# Mutations in a nanobody designed against HypA

The target was the hydrogenase maturation factor HypA from Bacteroidota.

Target sequence: MKKKHMHELSIAVNIVEIAEEEAKRAGVGEVLEITLEIGSLSGIVREALEFALGEAKKDSVLQNSEIKITEIKAMAKCSSCGNEFEAREVYDPCTKCDNPFSDIISGKDLVVRSIVI

Starting nanobody, numbered sequentially along the chain: QVKLQQSGGGLVQPGGSLRLSCAASESGSNIYRMGWYRQAPGNQRELVATISIDGSTKYADSVKGRFTISRDNAKNTVYLQMNNLEPGDTAVYYCNLVDLRRTGIEVEYWGQGTQVTVSS

In silico complex, binder last:
Amino acid sequence: MKKKHMHELSIAVNIVEIAEEEAKRAGVGEVLEITLEIGSLSGIVREALEFALGEAKKDSVLQNSEIKITEIKAMAKCSSCGNEFEAREVYDPCTKCDNPFSDIISGKDLVVRSIVI
Amino acid sequence: QVKLQQSGGGLVQPGGSLRLSCAASESGSNIYRMGWYRQAPGNQRELVATISIDGSTKYADSVKGRFTISRDNAKNTVYLQMNNLEPGDTAVYYCNLVDLRRTGIEVEYWGQGTQVTVSS
Repeated sequence: MKKKHMHELSIAVNIVEIAEEEAKRAGVGEVLEITLEIGSLSGIVREALEFALGEAKKDSVLQNSEIKITEIKAMAKCSSCGNEFEAREVYDPCTKCDNPFSDIISGKDLVVRSIVI
Repeated sequence: QVKLQQSGGGLVQPGGSLRLSCAASESGSNIYRMGWYRQAPGNQRELVATISIDGSTKYADSVKGRFTISRDNAKNTVYLQMNNLEPGDTAVYYCNLVDLRRTGIEVEYWGQGTQVTVSS
């Protein structure tokens, strides 16, 4: 986990920076809540992210915030028929027409969904 | 600093009407969603109504046909007209304003709440 810890730590620091920017814009010193979405194809381990956030949030606007994490299934859209389906792997074929070409439309990253000020 | 100013509310008999309002003290970007939530003692906060920037609305089933949500985008103000009030509408009513950043992040603001009491 030490090697993966560096990846999740970079993500955690970026999350804190986003929250700091929004708190500054609103003229507040603390954020009440932040909601994160982890895509199933993001490669992010929830427990590693939680640990990294525990360290990164110290002395920040997130220090006392409620942090909510939601895991979401990745979705793809077929390039031929437009069918939207769950992508368990990057190259899954369309579940309707079996076309091997589709675009991942969601669930490939971590997203900051909302911030409560 | 964005602050929400709630007004309206109070004590009313069954069948009566009240109008709630909630205004942001500063303008942000276009507020993409405004809404009202309520919380009775011992219950979780529940949705009452929302109105999006395009004017589309959503209502809880328990208030459809009795409550009307509206917004004034120039004043960043949301209103809730409550007609034919019932004892089950007794709750603290909270306004919620959502500013959508270009990054897709929803930044939420909550009012401190206004008591509405419906009793005979």

All structures and binding effects are predictions from the scoring of modelled interfaces, not measurements.

## Round 1: E108D

When E108D was assessed, the binder was predicted to fall far short of its parent, the starting design. Glu108, in CDR3, made backbone hydrogen bonds with the target's Ile115 and Ile117 and packed against Val116. Aspartate kept these contacts, but binder Glu106 no longer packed against target Ser114. The shorter side chain may have brought its charge too close to a nonpolar surface.

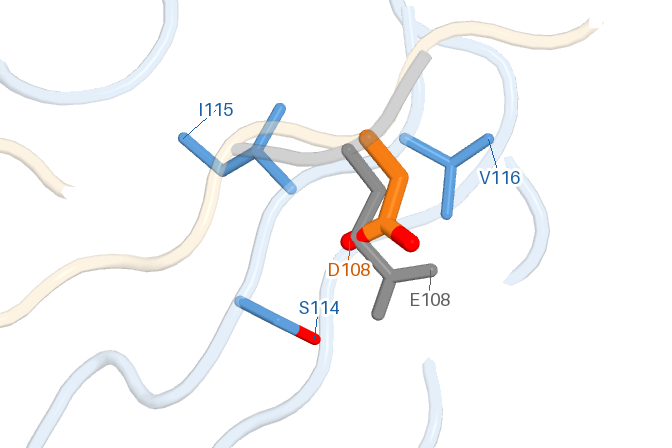
E108D beside target Ser114, Ile115 and Val116, with the old side chain gray, the new one orange and target residues blue. The close-ups each come from a single predicted structure, whose polar contacts are dashed; the text counts only contacts that most of the models share.

## Round 2: E106S

Given E106S, the model expected diminished binding. Glu106, also in CDR3, had paired through its backbone with the target's Arg113 and Ile115 while packing against Ser114. Serine bonded instead to the backbone of target Leu110 and Val112, in a different pose. This suggested that the side chain helped set the alignment of the two chains.

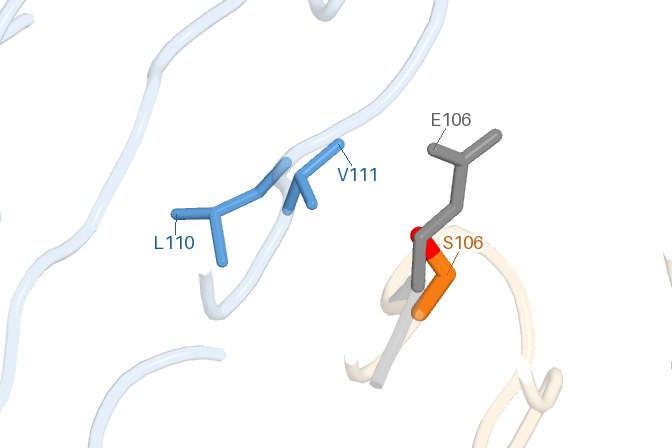
E106S near target Leu110 and Val111, with the old binder laid onto the new pose.

## Round 3: E108F

E108F likely disfavored complex formation. Phenylalanine preserved the backbone bonds and the packing on target Val116, and also reached target Ser114, which lost its contact with binder Glu106. The ring may have gained its extra contact by crowding a neighbor.

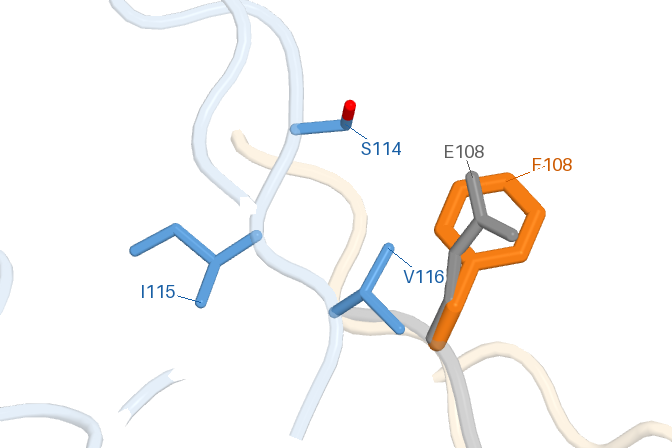
E108F with target Ser114, Ile115 and Val116.

## Round 4: I105K

I105K rendered the binder far less potent in the prediction. Ile105 of CDR3 had packed against the target's Val112, Ser114 and Ile115, whereas the lysine variant could not be placed reliably on the target. Burying a charge in this largely nonpolar patch was a plausible cost.

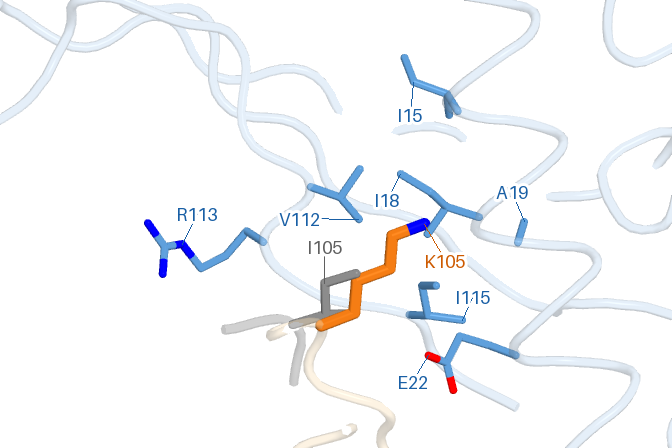
I105K laid onto the parent's pose, among target residues including Ile18, Val112 and Ile115.

## Round 5: E108I

The E108I variant was predicted to bind better and became the new parent. Like glutamate, isoleucine bonded to the backbone of target Ile115 and Ile117 and packed on Val116, and binder Glu106 stayed against target Ser114. Since the contacts were unchanged, the gain probably came from their character: a nonpolar, β-branched residue suits both an extended backbone and a neighboring valine.

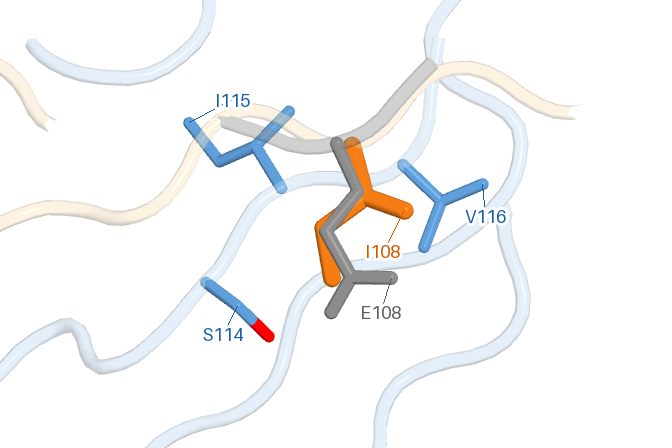
E108I with target Ser114, Ile115 and Val116.

## Round 6: G104F

On assessment, G104F was predicted to underperform the parent, which now carried E108I. Gly104 in CDR3 only grazed target Arg113, and phenylalanine did no more. The contacts did not explain the loss, although the loop may have needed the backbone freedom of glycine.

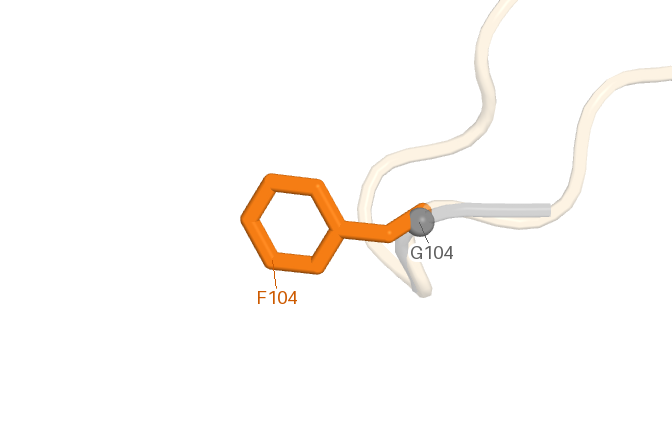
G104F, with no target residue close enough to be drawn.

## Round 7: V107A

With V107A, the expected binding was weaker. Val107 of CDR3 had packed against target Ile117, but alanine only brushed Ile115 and Ile117. Removing two methyl groups presumably left too little side chain to cover this nonpolar surface.

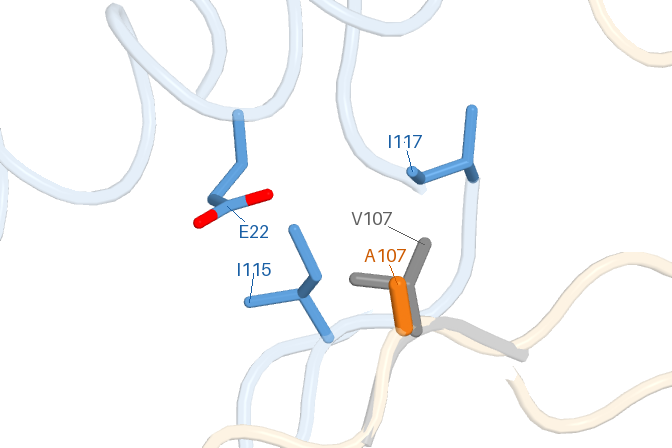
V107A with target Glu22, Ile115 and Ile117.

## Round 8: I108Y

I108Y probably made complex formation less favorable. Tyrosine retained isoleucine's backbone bonds and its packing on target Val116, but extended to target Ser114, while binder Glu106 lost that contact. Phenylalanine had done the same, suggesting that an aromatic ring was too bulky here.

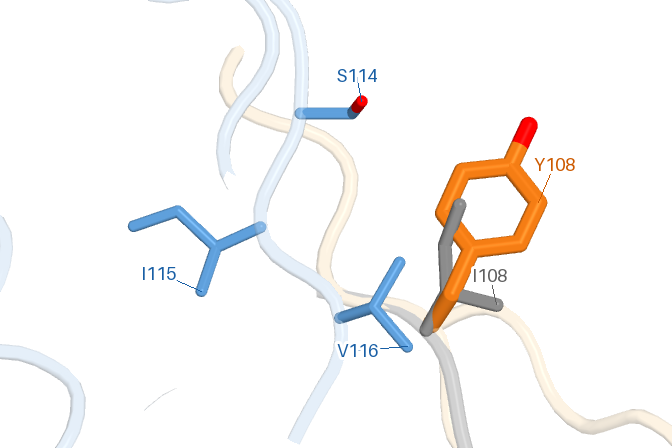
I108Y with target Ser114, Ile115 and Val116.

## Round 9: Y109V

Y109V made the binder more potent according to the model, and E108I/Y109V became the parent. Both tyrosine and valine at this CDR3 position packed against Ile117, the target's last residue, so the contacts alone did not account for the gain. A compact, branched side chain may have fitted the isoleucine better and helped keep the binder's backbone extended.

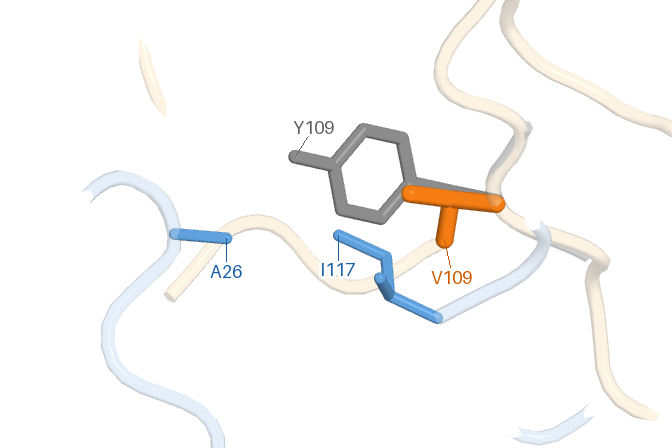
Y109V with target Ala26 and Ile117.

## Round 10: R101Y

The R101Y variant was dropped, as its predicted binding was worse. Arg101 of CDR3 had packed against Glu22 on a target helix and formed a salt bridge with it, despite lying near the like charge of Arg25. Tyrosine packed on Arg25 instead. Binder Thr103 gained a hydrogen bond to Glu22, Ile105 exchanged target Ile115 for Glu22, and Val107 picked up Ile115. These contacts apparently did not make up for the lost ion pair.

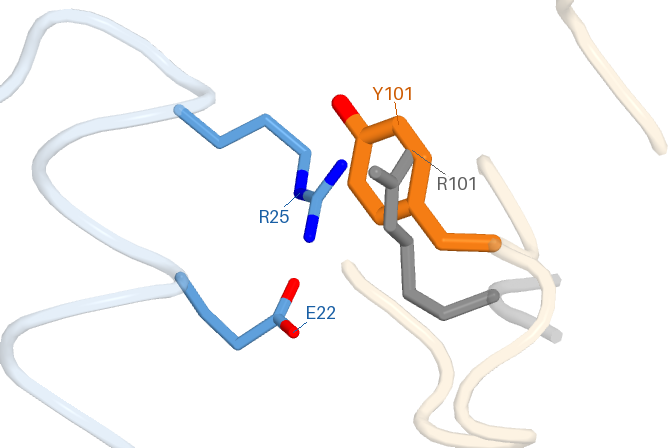
R101Y with target Glu22 and Arg25.

## Round 11: R101W

Assessment of R101W put the binder far below the parent in predicted binding. Tryptophan likewise gave up the salt bridge to target Glu22 and packed on Arg25. Binder Ile105 again moved from target Ile115 to Glu22, and Val107 gained Ile115, but the Thr103 hydrogen bond did not form. Its absence, or the larger ring, may explain the heavier penalty.

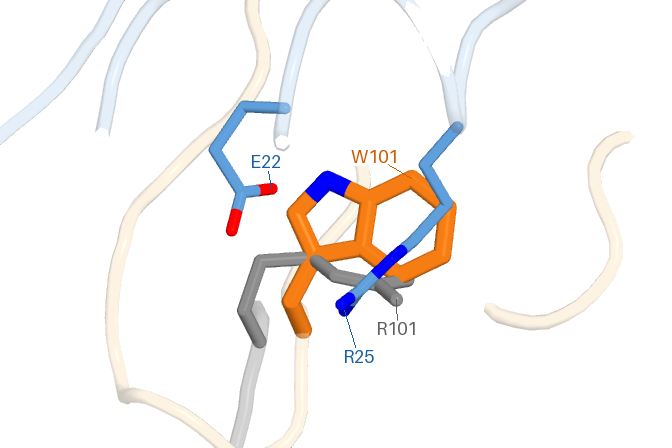
R101W with target Glu22 and Arg25.

## Round 12: E106D

For E106D, the model anticipated greatly diminished binding. Aspartate kept the backbone bonds to target Arg113 and Ile115 and the packing on Ser114, while binder Val107 gained target Ile115 and Ile108 gained Ser114. However, binder Arg101 moved away from target Glu22 and Arg25, losing its salt bridge. Shortening the side chain appeared to rearrange the loop at the expense of a contact elsewhere.

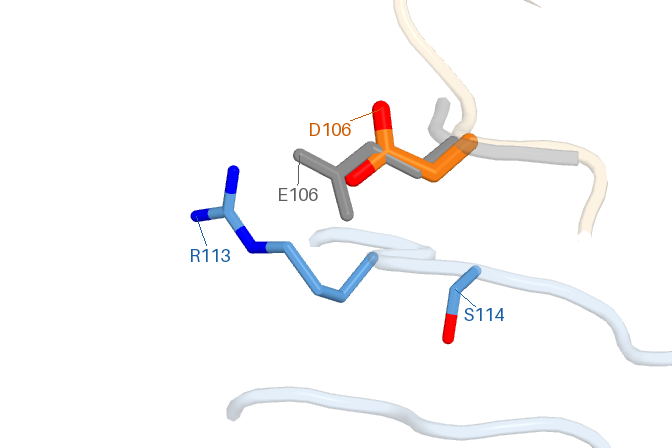
E106D with target Arg113 and Ser114.

## Round 13: G104R

G104R likely disfavored complex formation by a wide margin. Arginine, like glycine, made only marginal contact with target Arg113, and the pose shifted. Together with G104F, this suggested that the loop accommodated a large side chain poorly here, with charge repulsion a possible further cost.

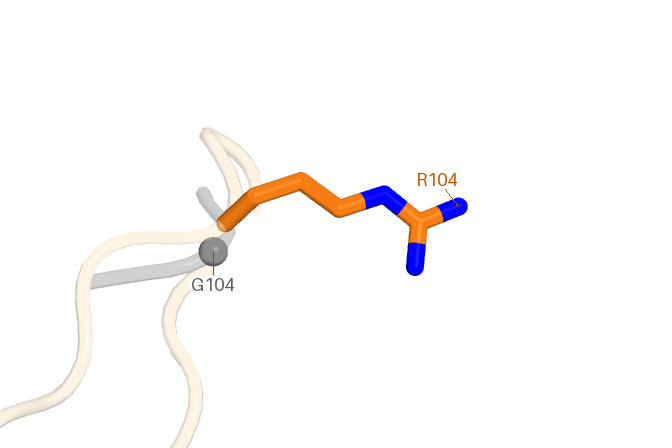
G104R, with no target residue near enough to be shown.

## Round 14: I105R

I105R left the binder much less potent in the model. Isoleucine's packing against target Val112, Ser114 and Ile115 gave way to a complex with no dependable pose. As with lysine, a long, charged side chain seemed incompatible with this patch.

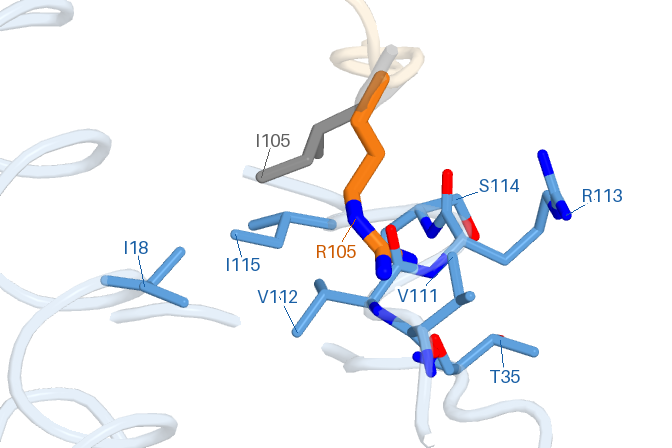
I105R laid onto the parent's pose, among target residues including Ile18, Val112, Arg113 and Ile115.

## Round 15: V109A

The V109A variant was expected to bind far worse and was discarded. Valine had packed against target Ile117, and with alanine the model could not settle on a binding arrangement. The benefit of replacing tyrosine was therefore unlikely to reflect smallness alone; the position seemed to need enough nonpolar bulk to meet Ile117.

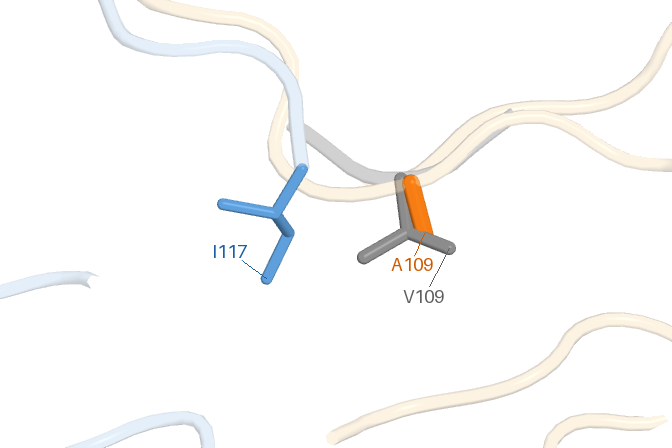
V109A laid onto the parent's pose, beside target Ile117.

## Round 16: I105Y

Once assessed, I105Y was predicted to trail the parent. Tyrosine kept isoleucine's contacts with target Val112 and Ile115, lost Ser114, and added Ile18, Glu22 and Arg113, including a hydrogen bond to Glu22. The wider reach brought no advantage, perhaps because a flat ring with a polar tip fitted less well than a branched aliphatic group.

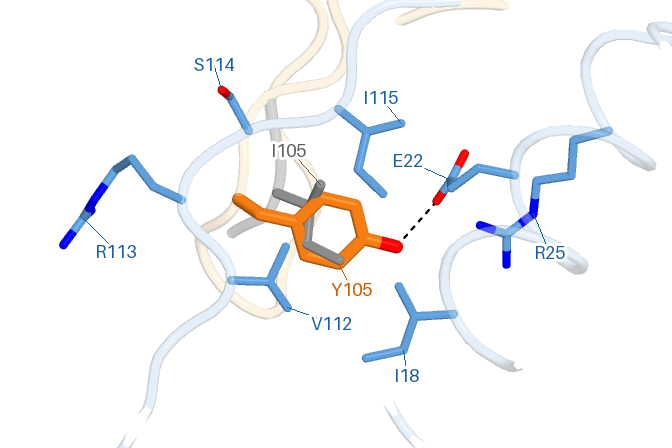
I105Y among target residues including Ile18, Glu22, Val112, Arg113 and Ile115.

## Round 17: I105V

Given I105V, the model expected essentially unaltered binding, and the parent was retained. Valine packed against the same target residues as isoleucine: Val112, Ser114 and Ile115. Branching and nonpolar character appeared to matter more than the one additional carbon.

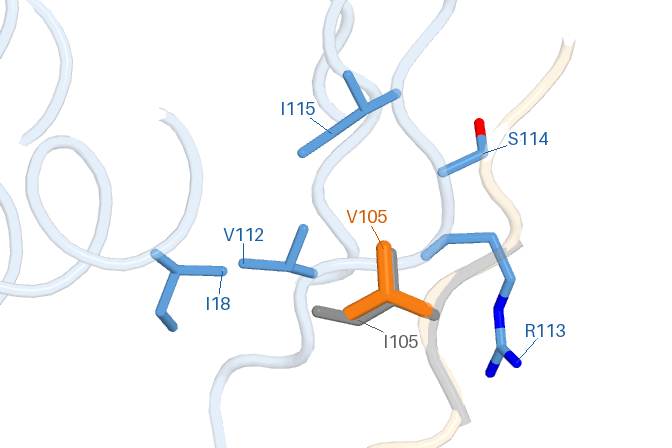
I105V with target Ile18, Val112, Arg113, Ser114 and Ile115.

## Round 18: I108Y

I108Y, now made in the parent that also carried Y109V, likely disfavored complex formation strongly. Tyrosine again kept the backbone bonds and the contact with target Val116, and reached target Ser114 as binder Glu106 lost it. The contacts did not show why the penalty exceeded that in round 8.

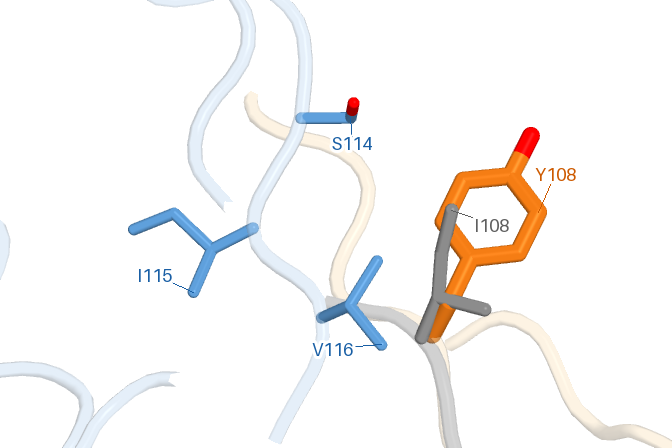
I108Y in the valine-109 background, with target Ser114, Ile115 and Val116.

## The final design

The best design overall was E108I/Y109V, whose modelled interface was confident and whose predicted binding was far better than that of the starting nanobody.

Final sequence: QVKLQQSGGGLVQPGGSLRLSCAASESGSNIYRMGWYRQAPGNQRELVATISIDGSTKYADSVKGRFTISRDNAKNTVYLQMNNLEPGDTAVYYCNLVDLRRTGIEVIVWGQGTQVTVSS

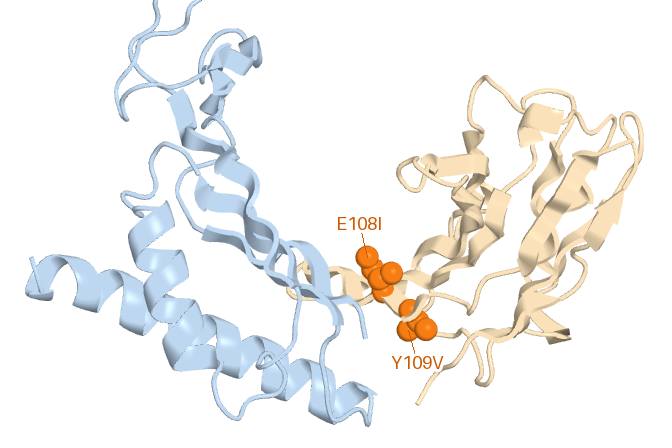
The final complex, with the target pale blue, the binder pale orange and the side chains that differ from the start as orange spheres.

## What HypA wants from a binder

The predictions favored an extended CDR3 paired with the target's C-terminal strand, through backbone hydrogen bonds from binder position 106 to Arg113 and Ile115 and from position 108 to Ile115 and Ile117. Along this stretch they preferred branched aliphatic side chains: isoleucine or valine at 105 against target Val112, Ser114 and Ile115, isoleucine at 108 against Val116, and valine at 107 and 109 against Ile117. They also favored glycine at 104, glutamate at 106 against target Ser114, and arginine at 101 for its salt bridge to target Glu22. Framework Gln1 packed on target Val28, but its importance was not tested.

The changes to avoid, according to the predictions, were positive charge at 105, aromatic rings at 101, 105 and 108, large side chains at 104, and shortening to serine at 106, to aspartate at 106 or 108, or to alanine at 107 or 109. Reaching more target residues did not in itself help; both predicted gains kept the existing contacts and changed the kind of side chain that made them.